# A nanobody against an Oscillospiraceae RNA-binding protein

The target is an RNA-binding protein from Oscillospiraceae, or possibly one domain of it.

Target sequence: MAKKKEEAKALLYKGRQLVKRGNVIIYGDACDKYYLRMTILKTKMVEDVEVATYIYIELISSADDKTVKKAERQDMYEALDIGGFWLEEALGAN

Starting nanobody, numbered sequentially along the chain: QVQLVESGGGSVQAGGSLRLSCAASGSTLSILDMGWFRQAPGKEREGVAALDRLLGTTYYANSVKGRFTVSLDNAKNTVYLQMNSLKPEDTALYYCAAGSLFTRYALLPEKYDYWGQGTQVTVSA

Every structure and ranking here comes from computation, and none from experiment.

## CDR3, CDR1 and the target's helix

The first design makes three changes to the starting nanobody, our baseline: I31V, F102M and R104Q. In CDR1, I31 grazes the target's L11. In CDR3, F102 rests on the target's helix at Y77 and L80, and R104 forms a salt bridge with the adjoining loop residue D75. The design ranks far worse, with no reliable placement on the target. Giving up an aromatic ring and a charge pair together is a plausible cause, though the changes cannot be separated.

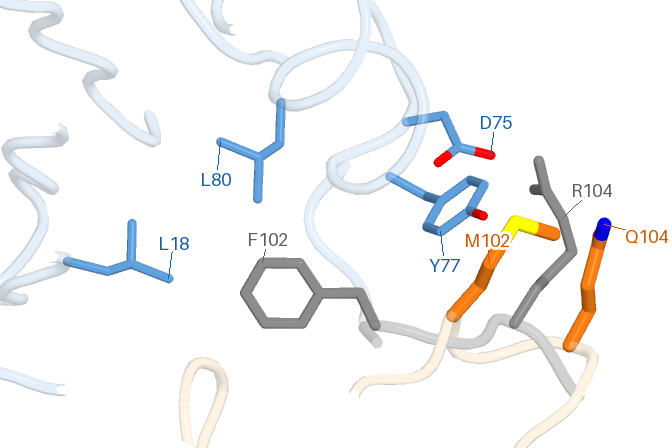
F102M and R104Q laid onto the earlier pose near target L18, D75, Y77 and L80, with old side chains gray, new ones orange and target residues blue. These views use one predicted model apiece and draw its polar contacts as dashes; the text follows the consensus of the predictions, so the two can differ.

Next come T57S, L101F and T103L. T57, in CDR2, lies against the target's strand residue V49, while L101 and T103 only brush its Y13 and Y77. This ranks worse, and its pose is uncertain. Serine lacks a methyl that may serve against V49, and the two larger side chains could crowd CDR3.

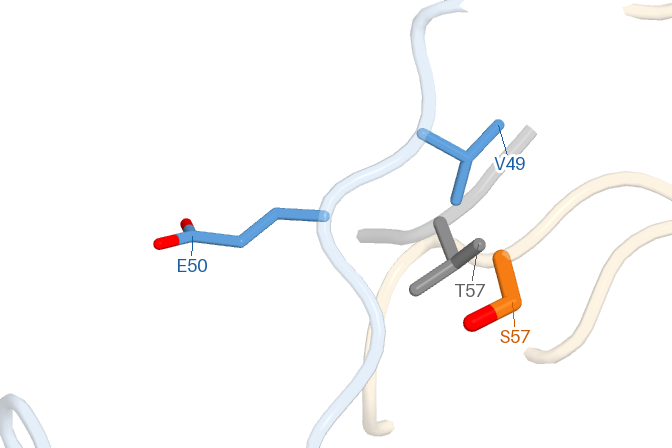
T57S beside target V49 and E50.

S100D, A106P and K111R all fall in CDR3, where S100 skims the target's Y13 and the other two make no lasting contact. The ranking is far worse, and the model cannot settle on a pose. The old contacts explain little, but a new charge or a proline could alter the loop's shape.

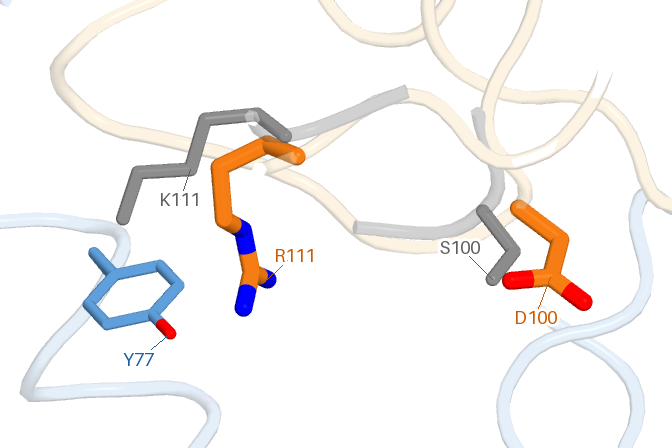
S100D and K111R laid onto the earlier pose, with target Y77.

L29N is paired with F102R, another change to the ring on the helix. L29, in CDR1, lies against the target's strand residue L12, and their backbones share a hydrogen bond. This too ranks far worse, without a dependable pose. Both changes put polar groups where nonpolar side chains were packed, which probably suits neither spot.

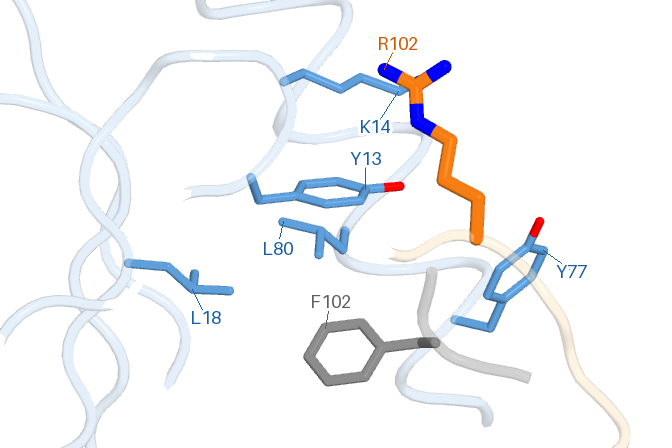
F102R laid onto the earlier pose among target Y13, K14, L18, Y77 and L80.

Another design combines L29I, S30R and R104G. L29 holds the target's L12, S30 lightly touches it, and R104 pairs with D75. Again the result ranks far worse and cannot be placed with confidence. Glycine cannot make the salt bridge, and a branched isoleucine or long arginine might disturb the backbone pairing with L12.

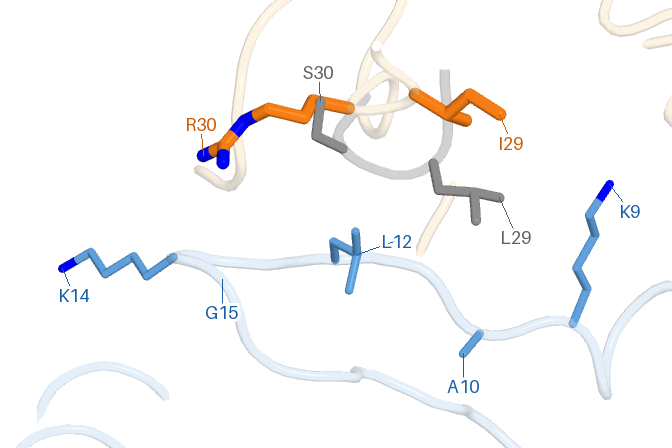
L29I and S30R laid onto the earlier pose near target K9, A10, L12, K14 and G15.

Y105H changes a CDR3 residue with no steady hold on the target. It ranks about the same, so the starting nanobody remains the baseline. Histidine finds no partner either, consistent with a position outside the contact surface.

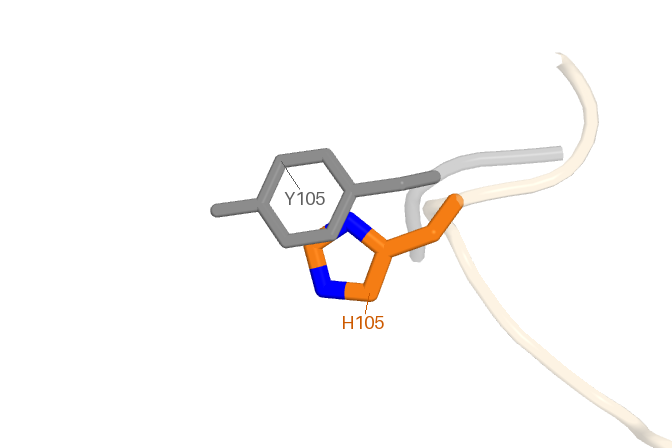
Y105H with the old binder laid onto the new pose, and no target residue close enough to draw.

## CDR2, CDR1 and the target's strands

G56D and Y59F alter two CDR2 residues, neither in regular contact with the target. The design ranks better and becomes the baseline, carrying both changes forward. D56 now forms a salt bridge with the target's strand residue K9, while F59 just reaches Y77. The charge pair is the likelier explanation, although it is not tested alone.

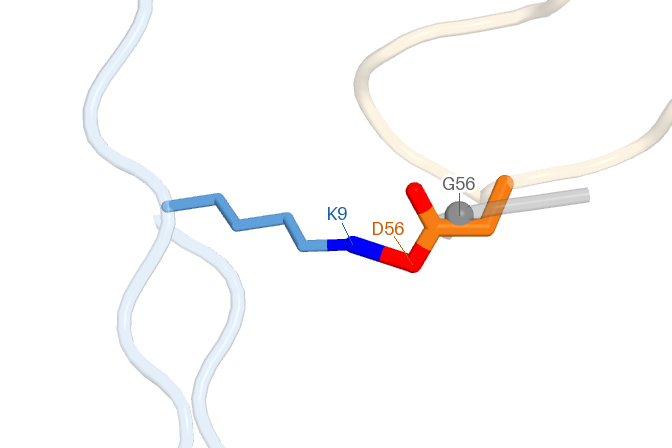
G56D beside target K9.

L32F enlarges a CDR1 side chain that sits on the target's L11 and Y13. It ranks far worse, and no convincing pose emerges. Since this is the only change and both side chains are nonpolar, the likely trouble is shape: a rigid ring may not fit against this strand.

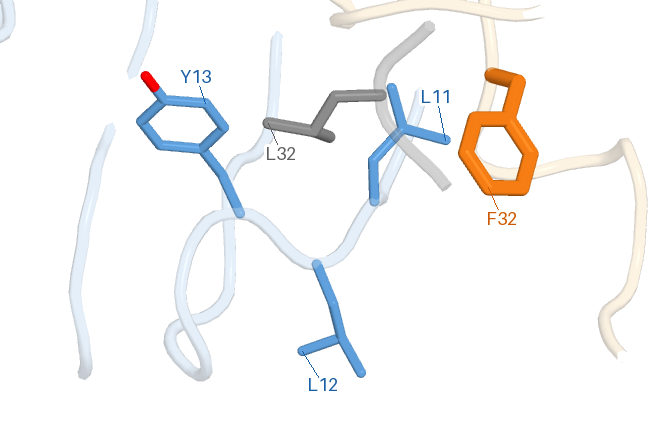
L32F next to target L11, L12 and Y13.

The following design makes L32M, D52Y and R104N. L32 covers the target's L11 and Y13, D52 grazes Y77, and R104 now leans on Y77 as well as pairing with D75. The combination ranks far worse, leaving the pose unresolved. Asparagine has neither arginine's reach nor its charge, but the bulky tyrosine or flexible methionine could also be responsible.

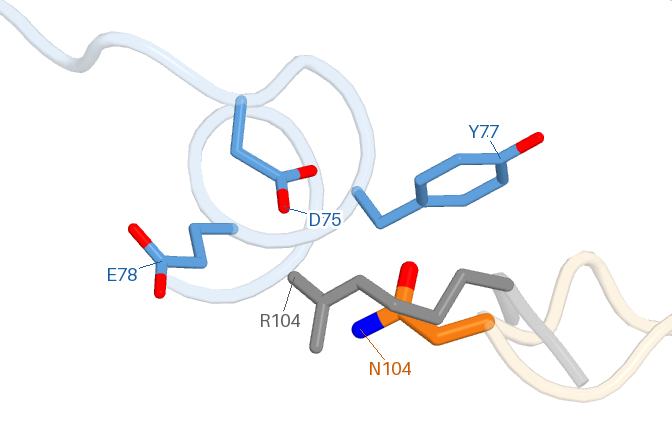
R104N laid onto the earlier pose near target D75, Y77 and E78.

D56G removes the aspartate paired with the target's K9, and F102L replaces a ring that in this baseline touches Y13, M76, Y77 and L80. Together they rank worse. The salt bridge disappears, L102 keeps Y13, Y77 and L80 but misses M76, and the binder's L54 loses the target's L11 and K20. Leucine seems able to fill part of the ring's role, though the cost cannot be divided between the changes.

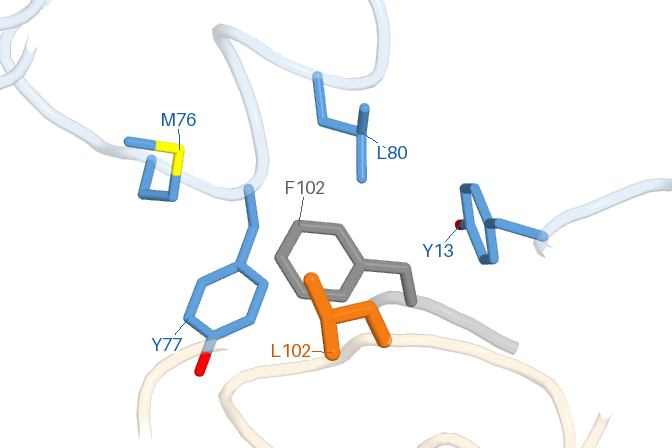
F102L among target Y13, M76, Y77 and L80.

In CDR2, L54F accompanies T57K. L54 lies across the target's strands on L11, L18 and K20, and T57 meets V49. This pair ranks worse. F54 keeps the leucine's partners and adds V19 and I25, while K57 still touches V49, so the contacts alone do not explain the drop. One possibility is that lysine's charge is unwelcome beside the nonpolar valine.

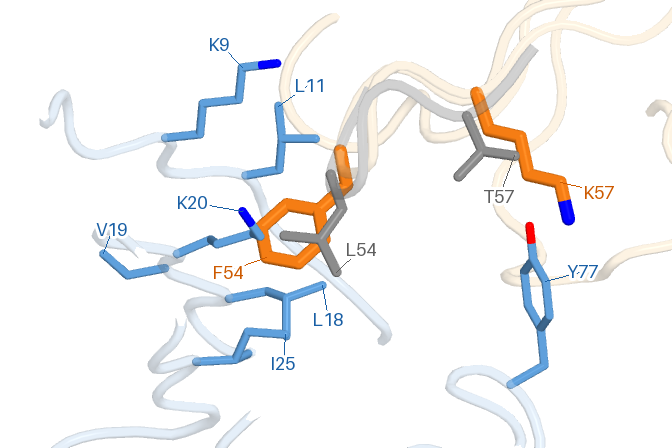
L54F and T57K with target K9, L11, L18, V19, K20, I25 and Y77.

L55Y changes the neighboring CDR2 leucine, which touches the target's strand at K20 and its helix at M76. On its own it ranks far worse, with no trustworthy pose. A longer ring with a polar tip may be too much for the space between strand and helix.

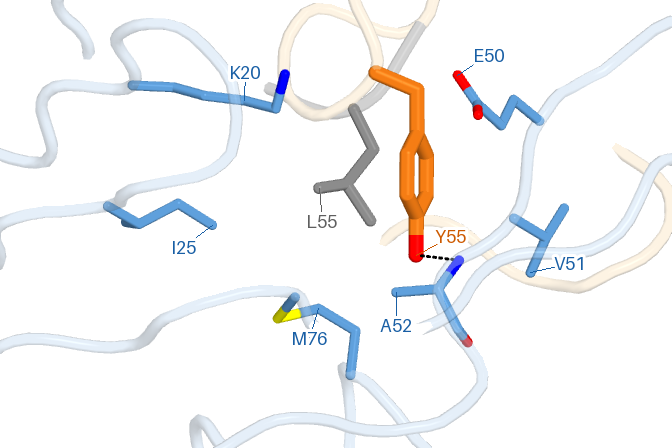
L55Y amid target K20, I25, E50, V51, A52 and M76.

## Around the target's Y13 and V49

S100T adds a methyl group to the CDR3 serine that skims the target's Y13. The design ranks better, and T100 joins D56 and F59 in the baseline. The contacts do not show why: T100 touches Y13 just as lightly, and the binder's L32 loses L11. Threonine's branching might steady the loop.

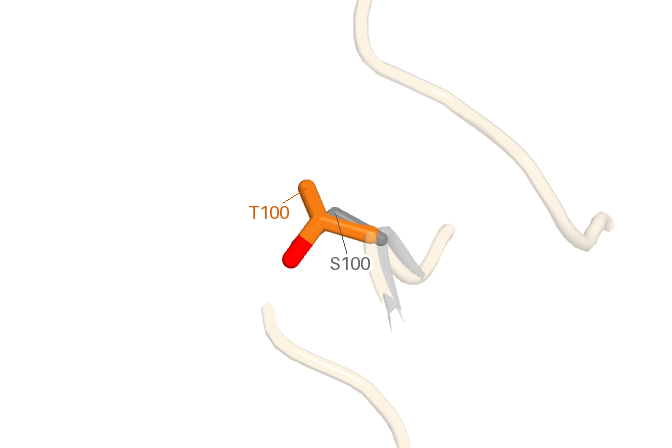
S100T, with no target residue close enough to draw.

T57L swaps the threonine against the target's V49 for a larger, wholly nonpolar residue. It ranks worse. L57 still rests on V49, and the binder's L32 regains L11, so no lost contact accounts for the result. Extra hydrophobic bulk here apparently does not help in this setting.

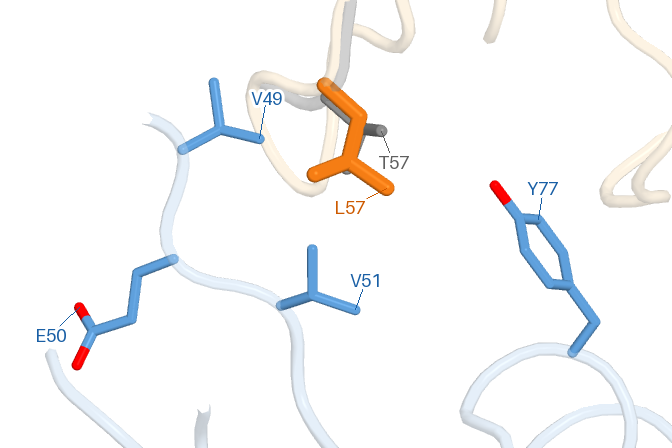
T57L near target V49, E50, V51 and Y77.

L32I, L54F and T57L are then made together. In the baseline, L32 touches the target's Y13, L54 touches L18 and K20, and T57 touches V49. This design ranks better, and all three changes pass into the baseline.

I32 keeps Y13, whereas L57 only brushes V49, E50, V51 and Y77. F54 spreads over K9, L11, L18, V19, K20 and I25, and new backbone hydrogen bonds link both R53 and F54 to K9, and F102 to Y13. L101 settles on Y13, although L55 lets go of K20 and F102 of M76. The binder seems to seat differently against the strands. Since L54F and T57L each appeared in a design that ranked worse, the gain may come from I32 or from the combination.

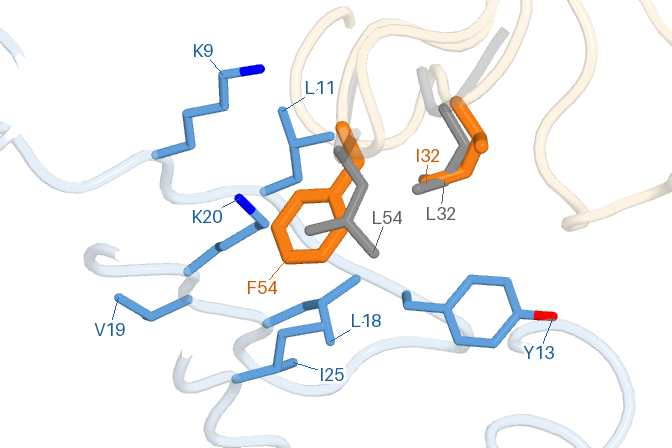
L54F and L32I with target K9, L11, Y13, L18, V19, K20 and I25.

## Between Y13 and the helix

I32T, F59Y and F102G come next. I32 rests on the target's Y13, and F59 grazes Y77. F102 makes its backbone hydrogen bond to Y13 and packs against Y13, L18, Y77 and L80. The design ranks far worse and has no credible pose. Glycine would empty the space between strands and helix, and threonine offers Y13 less nonpolar surface, so several effects may add up.

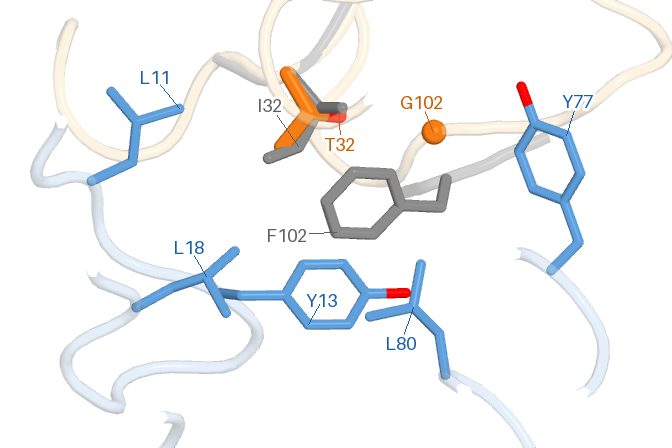
F102G and I32T laid onto the earlier pose with target L11, Y13, L18, Y77 and L80.

F102Y adds just a hydroxyl to that ring among the target's Y13, L18, Y77 and L80. The ranking is far worse. Y102 keeps the hydrogen bond to Y13 and most of the packing, but trades L18 for M76. Elsewhere L55 regains K20, L57 packs on V49, and R104 gains a salt bridge with E78. Against that, L101 leaves Y13, and the backbone hydrogen bonds from F54 to K9 and from T103 to Y77 are lost. The hydroxyl probably fits poorly in this largely nonpolar site and shifts the binder.

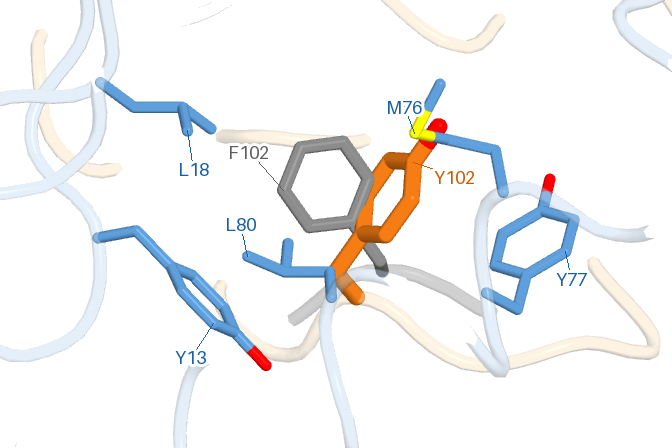
F102Y among target Y13, L18, M76, Y77 and L80.

## What this target wants

The best design carries L32I, L54F, G56D, T57L, Y59F and S100T. It ranks far better than the starting nanobody, and its predicted interface is confident.

Final sequence: QVQLVESGGGSVQAGGSLRLSCAASGSTLSIIDMGWFRQAPGKEREGVAALDRFLDLTFYANSVKGRFTVSLDNAKNTVYLQMNSLKPEDTALYYCAAGTLFTRYALLPEKYDYWGQGTQVTVSA

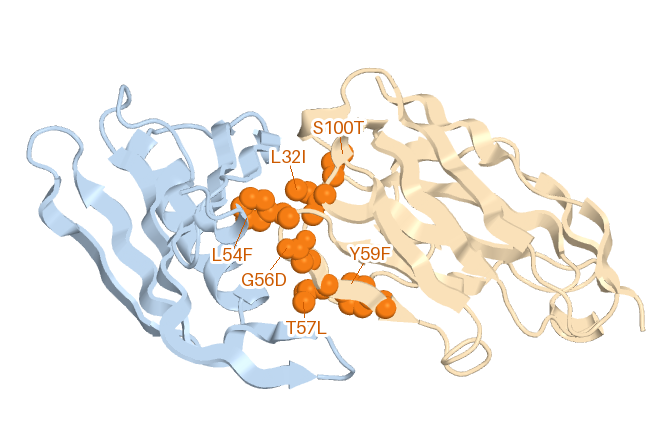
The whole final complex, with the target pale blue, the binder pale orange and side chains that differ from the start as orange spheres.

The predictions favor a nonpolar core spanning the target's strands and helix. Phenylalanine at binder position 102 is central, contacting Y13, L18, Y77 and L80. Every design replacing it ranks worse, though only tyrosine is tested alone. Aliphatic side chains suit position 29 on L12, position 32 on Y13 and position 55 on M76, with L101 covering Y13 and K14. Phenylalanine at 54 covers the strands broadly, but is favored only alongside I32 and L57. Threonine is preferred to serine at 100, for reasons the contacts leave open.

Around that core, the modelled complex has backbone hydrogen bonds to the target's K9, L12, Y13 and Y77, and complementary charges: binder D56 with K9, R104 with D75, and framework K65 with E47. The predictions favor keeping an acid at 56 and arginine at 104, although neither is changed in isolation. They argue against phenylalanine at 32 and tyrosine at 55 or 102, and against judging a change simply by the contacts it adds.